# An antibody Fv against CyaY, mutation by mutation

The target was the iron-sulfur cluster assembly protein CyaY: MKDHEYHALTDAFFQYVEDTVDAGYPDIDCERAGGVLTLSFENKTKVIINKQEPLHQIWVATRENGFHFELQGESWIDNRFGHELKTLLSKACTTQAGEPVQFP

The starting design was this antibody Fv: VH: QVQLVQSGAEVKKPGASVKVSCKASGYTFTIYTLNWMRQAPGQGLEWMGWINLNLGTTTYADKFQGRVTFTLDTSISTAYMELSRLRSDDTAVYYCARLGFPLDQEGGVKWGQGTLVTVSS VL: DVVMTQSPLSLPVTLGQPASISCRSSQSLVDDFGFHELHWYLQKPGQSPQLLIYLHDNRAWGVPDRFSGSGSGTDFTLKISRVEAEDVGVYYCMQQFGRTNTFGQGTKLEIK

Predicted starting complex, target first:
Amino acid sequence: MKDHEYHALTDAFFQYVEDTVDAGYPDIDCERAGGVLTLSFENKTKVIINKQEPLHQIWVATRENGFHFELQGESWIDNRFGHELKTLLSKACTTQAGEPVQFP
Amino acid sequence: QVQLVQSGAEVKKPGASVKVSCKASGYTFTIYTLNWMRQAPGQGLEWMGWINLNLGTTTYADKFQGRVTFTLDTSISTAYMELSRLRSDDTAVYYCARLGFPLDQEGGVKWGQGTLVTVSS
Amino acid sequence: DVVMTQSPLSLPVTLGQPASISCRSSQSLVDDFGFHELHWYLQKPGQSPQLLIYLHDNRAWGVPDRFSGSGSGTDFTLKISRVEAEDVGVYYCMQQFGRTNTFGQGTKLEIK
């Protein structure tokens, strides 16, 4: 995968997360700074999503753990635990928000 | 409650293959990954790899690459581990397990009961 | 692969006394977020392994507070403040830092 393809995919994903949070979850604050997207919850915890361009990865830190997602086919898969990105993010955000949060 | 129930013990000859099943119940099968481990008699645990149960993507430990295949049948919430070209030192108890995060109420870490595979001539 | 080395491999303990198990990794298990990807399992006789400690120092749900984990980088310790009869079994450390997982050799805890 070339760097411009990586950025096209990851920028679209960041925008998707921002749009989803802004449209449906007013109690979650979403802030983008460069290659980092930060979700802040009412309980003062965060989910941090950042680009790792040299590795062509998306890194996610939740309250519970950190994850390193690689593109496998059309899906981002964490290379340590095997979770899919949208599923992991949905579960982490649901836990930290205290209400259902979905990234379909 | 969350359960992982494995197929019964098997006896195989060197050069054969074995396919161990792992049936899940009490949670949404496709949301989690499933890991496979083995334990030779009197020895420690050895990780063989994982499979993503939604996508079917796999990672295999280098030692088993080329001999092991993980598959799944989501219609019956069942995963399979097939190990080919068996040798006597493949004699072990084989486990399926959920080992990853998140550690939520639906089921944190859970191991199957184990399947003894004996390889002897 | 990350090599995990446990000591001791055999640990006889008097009932009610403390026990300590060491685990050393061949490389640091601290990720870029500060998580120590080191976990402890107990395999009781005739049973499948069960999680005791995750991310080096967090007790799994239902694990008694006499179990604790500590350490950093490459050196980790599991402690049992007062050993009970139900603590008998083989203790394993496991790393999930890289693309592969590996277990230590195991420490067999017995009441002497």
């Amino acid at each position: 995968m070339k760097d411009h393809e990586y950025h096209a995919l990851t920028d679209a994903f960041f925008q998707y997360v921002e749009d989803t949070v802004d449209a449906g979850y007013p109690d979650i604050d979403c802030e983008r700074a460069g290659g980092v997207l930060t979700l802040s919850f009412e309980n003062k915890t965060k989910v941090i999503i950042n680009k790792q361009e040299p590795l062509h990865q998306i890194w996610v830190a939740t309250r519970e753990n950190g994850f390193h997602f690689e593109l496998q086919g059309e899906s981002w898969i964490d290379n340590r635990f095997g979770h899919e990105l949208k599923t992991l993010l949905s579960k982490a955000c649901t836990t930290q928000a205290g209400e259902p949060v979905q990234f379909p | 409650q969350v359960q992982l129930v494995q197929s019964g013990a098997e006896v195989k000859k060197p050069g054969a293959s074995v396919k161990v099943s792992c049936k899940a119940s009490g949670y949404t099968f496709t949301i989690y990954t499933l890991n496979w481990m083995r334990q030779a008699p009197g020895q420690g645990l050895e990780w063989m790899g994982w499979i993503n149960l939604n996508l079917g993507t796999t990672t295999y430990a280098d030692k088993f690459q080329g001999r092991v295949t993980f598959t799944l049948d989501t219609s019956i919430s069942t995963a399979y581990m097939e190990l080919s070209r068996l040798r006597s030192d493949d004699t072990a108890v084989y486990y399926c397990a959920r080992l990853g995060f998140p550690l939520d109420q639906e089921g944190g870490v859970k191991w199957g009961q184990g399947t003894l595979v004996t390889v002897s001539s | 692969d990350v090599v995990m080395t446990q000591s001791p491999l055999s640990l006889p303990v008097t009932l009610g006394q403390p026990a300590s198990i060491s685990c050393r990794s061949s490389q640091s298990l601290v990720d870029d977020f500060g998580f120590h990807e080191l976990h402890w399992y107990l395999q009781k006789p005739g049973q499948s392994p069960q999680l005791l400690i995750y991310l080096h120092d967090n007790r799994a749900w239902g694990v008694p507070d006499r179990f604790s984990g500590s350490g950093s980088g490459t050196d980790f310790t599991l402690k049992i403040s007062r050993v009970e009869a139900e603590d008998v079994g083989v203790y394993y450390c496991m790393q999930q830092f890289g693309r592969t997982n590996t277990f230590g050799q195991g420490t067999k805890l017995e009441i002497k």

All structures and effects on binding described here came from a structure prediction model, not from experiments. H: and L: mark the antibody's heavy and light chains, and unprefixed residues belong to CyaY. Numbering is sequential along each chain.

At the start, H:Trp50, H:Phe101 and L:Gln96 gathered around Phe81 in a target loop. Nearby, L:Asp31 and L:Glu37 formed salt bridges with Arg80, while H:Asp104 and H:Glu106 paired with Lys91 on a helix. Along the target's strands, L:Phe33 lay against Trp59, Val60, Ala61 and Gly66, and L:Arg99 paired with Glu70. Each new design was built from, and compared with, the best so far, called the template.

## Design 1

With H:p.Ile31Asp, L:p.Asp32Glu and L:p.Glu37Gln, the antibody was predicted to bind better, and it became the template. The longer L:Glu32 stayed against Trp59 while adding a hydrogen bond to His68 and a salt bridge to Arg80. Neutral L:Gln37 traded its predecessor's Arg80 bridge for a hydrogen bond to Asn65, and H:Asp31 kept the Lys91 contact, now with a complementary charge. Better-placed acids may explain the gain, though no mutation was tested alone.

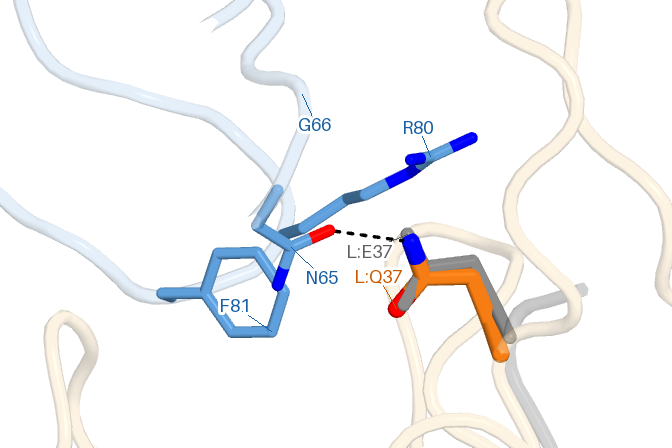
L:p.Glu37Gln, with the old side chain gray, the new one orange, and target residues Asn65, Gly66, Arg80 and Phe81 blue. In every panel, a dashed line is a polar contact in that particular model; the discussion ignores those that don't recur across predictions.

## Design 2

Combining H:p.Asn52Phe, L:p.Glu32Arg and L:p.Arg99Ile made binding far less likely, by the model. No reliable pose emerged, so only the old contacts offered clues. Phenylalanine could not replace H:Asn52's hydrogen bond to the Gly82 backbone, isoleucine could not pair with Glu70, and L:Arg32 might have repelled Arg80.

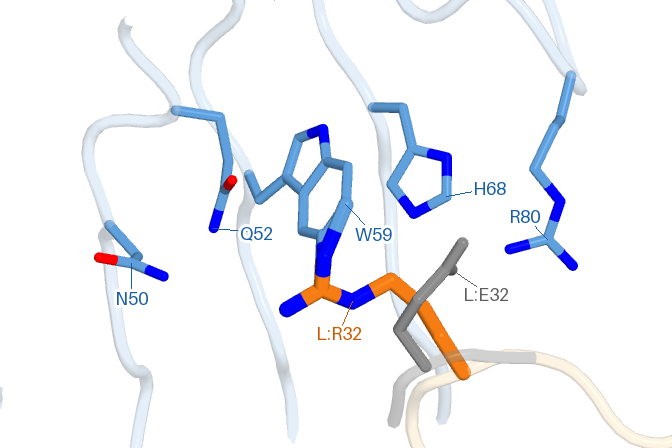
L:p.Glu32Arg, shown with Trp59, His68 and Arg80.

## Design 3

The mutations H:p.Thr33Asn, L:p.Asp31Trp and L:p.Glu32Trp gave far worse predicted binding. Both tryptophans found Trp59, and H:Asn33 hydrogen-bonded to the Arg80 backbone, but the acids' salt bridges to Arg80 vanished. The pose shifted, and H:Trp50 lost Phe81 and Gly82. Added aromatic surface apparently did not repay those losses.

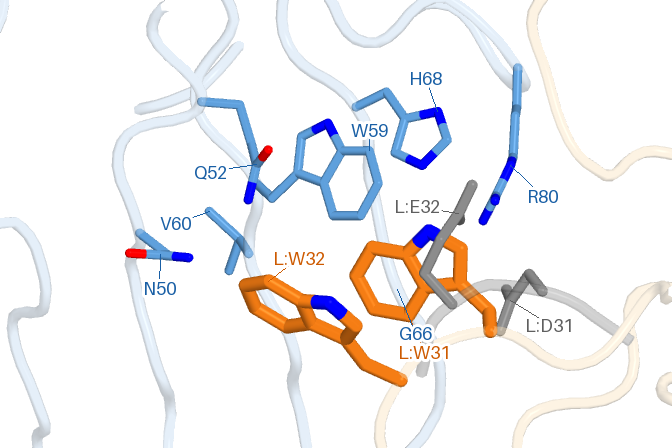
L:p.Asp31Trp and L:p.Glu32Trp, with Trp59, His68 and Arg80.

## Design 4

A design carrying H:p.Phe101Arg, L:p.Phe33Leu and L:p.Gln96Ile was far less likely to bind, by the model, which could not place it confidently. In the template, H:Phe101 and L:Gln96 had touched Phe81, while L:Phe33 covered Trp59, Ala61, Gly66 and His68. Disturbing both patches together may have been too costly.

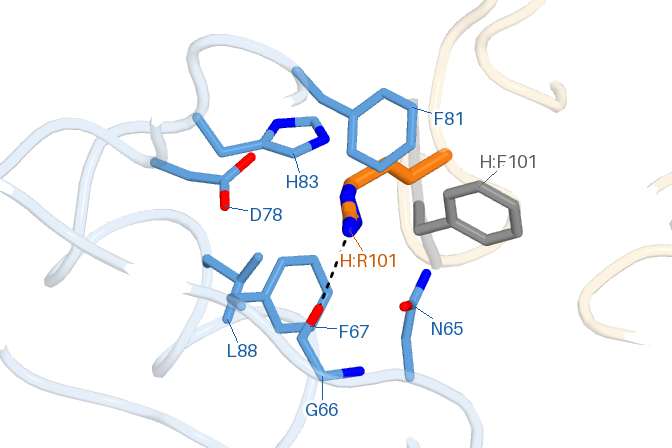
H:p.Phe101Arg, shown with Phe67, Phe81 and His83.

## Design 5

Two reversions, H:p.Asp31Ile and L:p.Gln37Glu, came with L:p.Phe97Tyr, and the result was predicted to bind far worse. H:Ile31 met Thr87 instead of Lys91, and L:Tyr97 lacked the backbone hydrogen bond that L:Phe97 had made to Arg80. L:Glu37 kept the Asn65 bond and regained an Arg80 salt bridge, so an extra charge pair did not guarantee improvement.

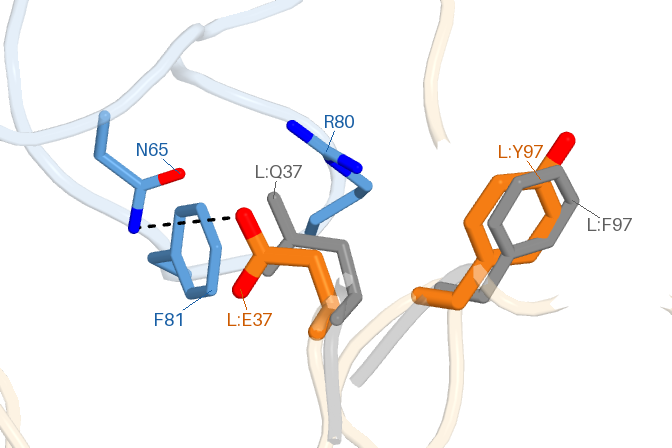
L:p.Gln37Glu and L:p.Phe97Tyr, with Asn65, Arg80 and Phe81.

## Design 6

Predicted binding was far worse after H:p.Phe101Ala and L:p.Asp31Glu. L:Glu31 preserved the Arg80 bridge, but H:Ala101 only grazed Asn65, whereas the ring had met Glu64, Phe67 and Phe81. H:Trp50 also lost Phe81. Reduced packing was a plausible cause, although the two mutations were not separated.

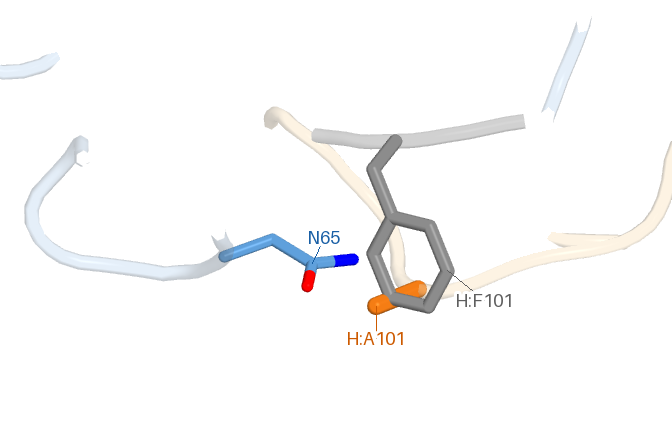
H:p.Phe101Ala near Asn65, with the old binder laid onto the new pose.

## Design 7

Together, L:p.Phe33Leu, L:p.Phe97Tyr and L:p.Gly98Asn left the antibody less likely to bind, by the model. L:Leu33 retained Ala61 but no longer reached Trp59, Gly66 or His68. The other mutated positions kept their contacts, which suggested that the missing ring mattered, though H:Asp104 also lost a salt bridge to Arg63.

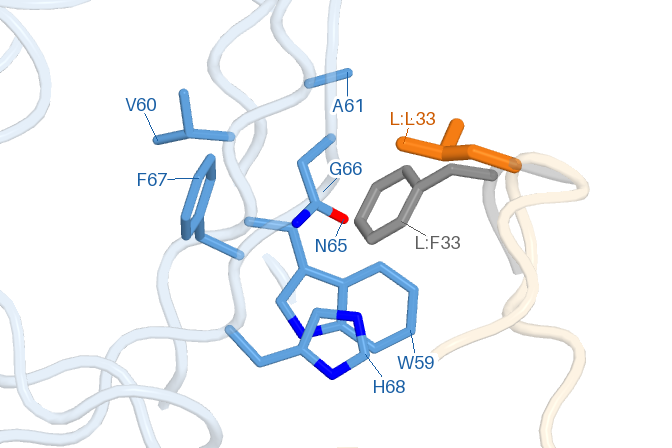
L:p.Phe33Leu, shown with Trp59, Ala61, Gly66 and His68.

## Design 8

The design with H:p.Phe101Ile and H:p.Gln105Pro was predicted to bind worse. H:Ile101 kept Phe81 and met Asn65, but lost Glu64, Phe67 and a backbone hydrogen bond to His83. Proline gave up H:Gln105's hydrogen bonds to Thr95 and the Lys91 backbone. Either change, or their combination, could have been responsible.

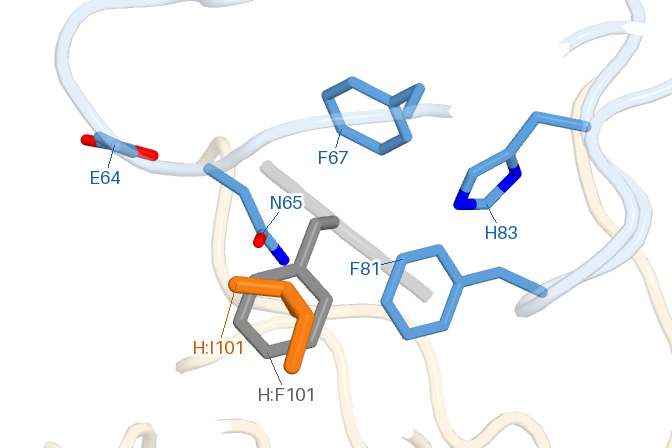
H:p.Phe101Ile, with Asn65, Phe67, Phe81 and His83.

## Design 9

Introducing tyrosines through L:p.Leu55Tyr and L:p.Phe97Tyr made binding less likely, by the model. L:Tyr55 added contact with Glu64 and a hydrogen bond to Asn65. However, L:Tyr97 lost the backbone bond to Arg80, and H:Phe101 left Glu64 and Phe67, so losses elsewhere seemed to outweigh the local gain.

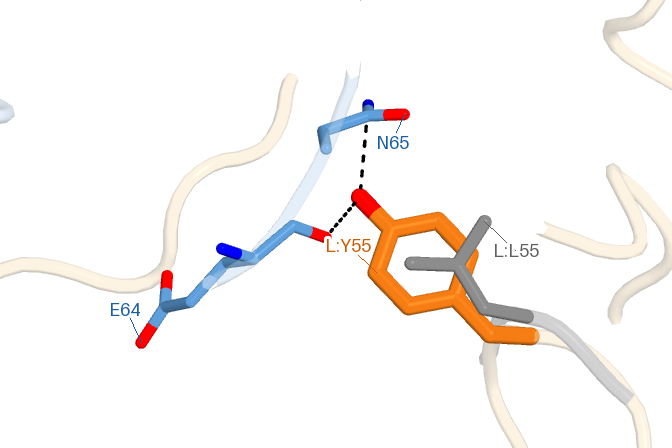
L:p.Leu55Tyr beside Glu64 and Asn65.

## Design 10

After H:p.Phe101Thr, L:p.Phe33Val and L:p.Arg99Asn, the antibody was predicted to bind far worse. Its placement was too uncertain to read new contacts. The smaller side chains presumably could not cover what the two rings had covered, and asparagine lacked the charge to pair with Glu70.

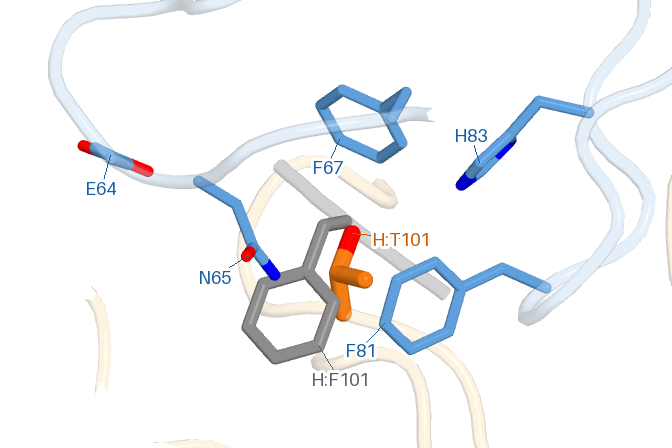
H:p.Phe101Thr, shown with Glu64, Phe67 and Phe81.

## Design 11

By the model, H:p.Asp31Tyr, H:p.Glu106Ser and L:p.Leu55Tyr made binding far less likely. No trustworthy complex resulted. H:Asp31 had rested against Lys91 and H:Glu106 had brushed it, so removing negative charge there may have hurt, as might extra bulk beside Asn65.

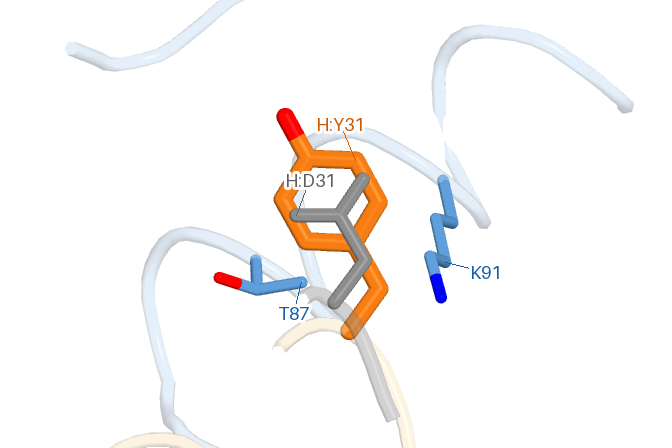
H:p.Asp31Tyr with Thr87 and Lys91, the variant laid onto the template's pose.

## Design 12

Pairing H:p.Asp31Gln with L:p.Phe33Ile led to far worse predicted binding. H:Gln31 left Lys91 and only skimmed Gly82, Glu84 and Thr87, while L:Ile33 held just Ala61. Like leucine, branched isoleucine appeared a poor substitute for a flat ring against the strands, though the lost acid may also have contributed.

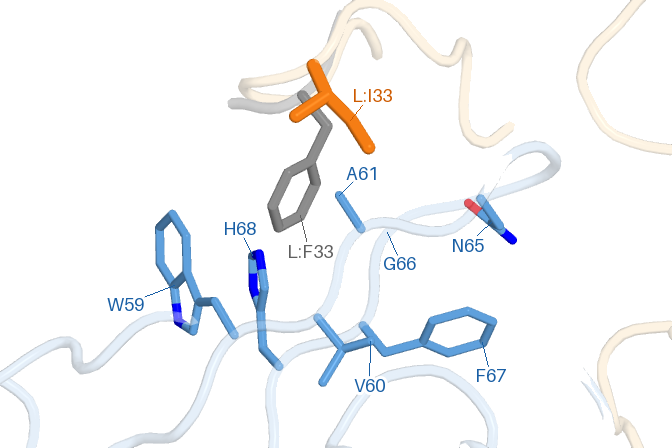
L:p.Phe33Ile, with Trp59, Ala61, Gly66 and His68.

## Design 13

With H:p.Thr33Ala, H:p.Phe101Pro and H:p.Pro102Gly, predicted binding was about the same, and the template was retained. H:Ala33 still touched Gly82, but H:Pro101 and H:Gly102 lost their predecessors' packing, including that with Phe81 and Lys91, while H:Leu103 gained His83. The contacts did not explain this tolerance, but H:Phe101 was evidently replaceable when neighboring changes came with it.

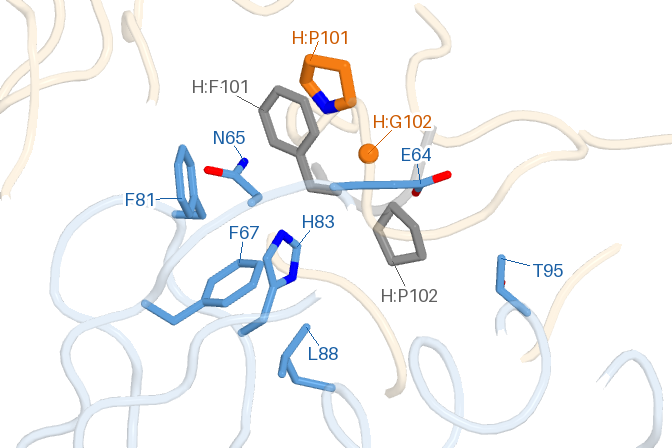
H:p.Phe101Pro and H:p.Pro102Gly, with Glu64, Asn65, Phe81 and His83.

## Design 14

The combination of H:p.Thr33Val, H:p.Thr57Val and H:p.Gln105Pro was more likely to bind, by the model, and became the template. Valine resembles threonine in shape, with a methyl replacing the hydroxyl, which probably suited the nonpolar surfaces of Ile77 and Phe81. H:Val33 added Phe81 and His83 to the existing Gly82 contact. H:Val57 settled against Gln72 and Ile77, where threonine had scarcely reached Gln72.

H:Pro105 again gave up glutamine's hydrogen bonds, and H:Asp104 switched from Arg63 to Lys91. Since the proline also appeared in design 8, its own effect remained unclear.

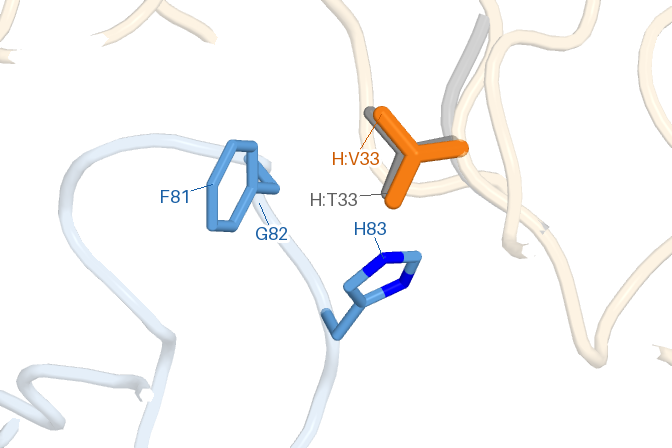
H:p.Thr33Val beside Phe81, Gly82 and His83.

## Design 15

Applying L:p.Glu32Asp, L:p.Phe33Ile and L:p.Arg99Leu produced a design predicted to bind far worse. The shorter L:Asp32 lost the His68 hydrogen bond, L:Ile33 kept only Ala61 and Gly66, and L:Leu99 touched Asn79 without pairing with Glu70. Each loss may have loosened the light chain's hold on the strands.

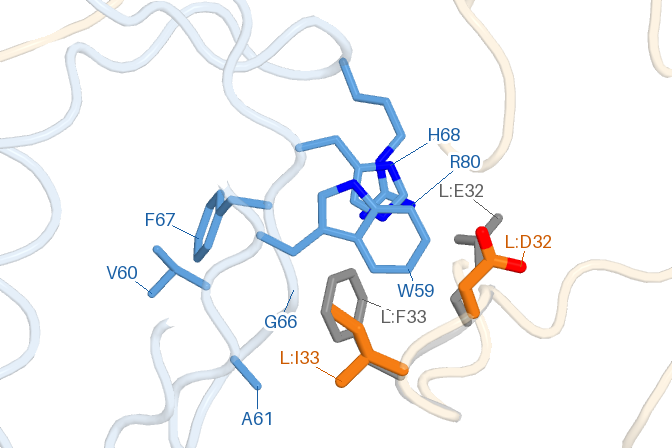
L:p.Phe33Ile and L:p.Glu32Asp, with Trp59, Ala61, His68 and Arg80.

## Design 16

Carrying H:p.Asn54Lys and H:p.Leu55Val, the antibody was predicted to bind better, and both mutations were kept. H:Asn54 had made no consistent contact, whereas H:Lys54 formed a salt bridge with Glu84. The smaller H:Val55 stayed on Ile77 but released Ser75 and Glu84. Giving that acid a positive partner in place of a nonpolar neighbor plausibly helped. Elsewhere, L:Glu32 recovered its Arg80 bridge, which the template lacked.

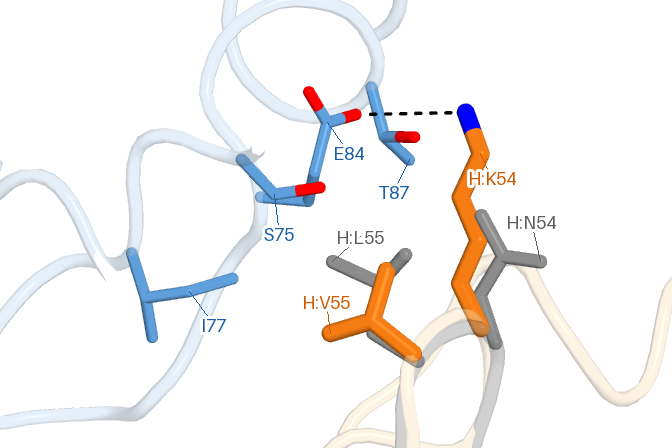
H:p.Leu55Val and H:p.Asn54Lys, with Ser75, Ile77 and Glu84.

## The resulting antibody

Design 16 was the best overall, carrying the mutations of designs 1, 14 and 16. It was predicted to bind far better than the start, with a confidently modelled interface.

Its sequence was: VH: QVQLVQSGAEVKKPGASVKVSCKASGYTFTDYVLNWMRQAPGQGLEWMGWINLKVGVTTYADKFQGRVTFTLDTSISTAYMELSRLRSDDTAVYYCARLGFPLDPEGGVKWGQGTLVTVSS VL: DVVMTQSPLSLPVTLGQPASISCRSSQSLVDEFGFHQLHWYLQKPGQSPQLLIYLHDNRAWGVPDRFSGSGSGTDFTLKISRVEAEDVGVYYCMQQFGRTNTFGQGTKLEIK

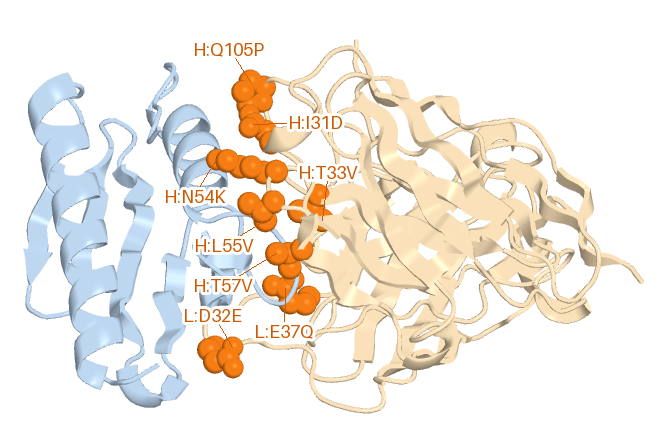
The whole final complex, with CyaY pale blue, the antibody pale orange, and side chains that differ from the start as orange spheres.

## What CyaY wanted from a binder

The predictions favored nonpolar packing around Ile77 and Phe81, supplied by aromatic H:Trp50 and compact H:Val33, H:Val55 and H:Val57. On the strands around Trp59 and His68, they favored the broad ring of L:Phe33.

Around these patches, they favored complementary charges: L:Asp31 and L:Glu32 for Arg80, H:Asp31 and H:Asp104 for Lys91, H:Lys54 for Glu84, and L:Arg99 for Glu70. Neutral amides at H:Asn52 and L:Gln37 supplied hydrogen bonds to the Gly82 backbone and Asn65, respectively.

The predictions disfavored designs that made L:Phe33 aliphatic, removed the charge of H:Asp31, L:Asp31, L:Glu32 or L:Arg99, or put tyrosine in place of L:Leu55 or L:Phe97. H:Phe101, which ended against His83, Leu88 and Lys91, was safer kept, as its replacement was tolerated only in design 13. Because mutations always came in groups, these preferences were inferences from combinations, and less certain for any single residue.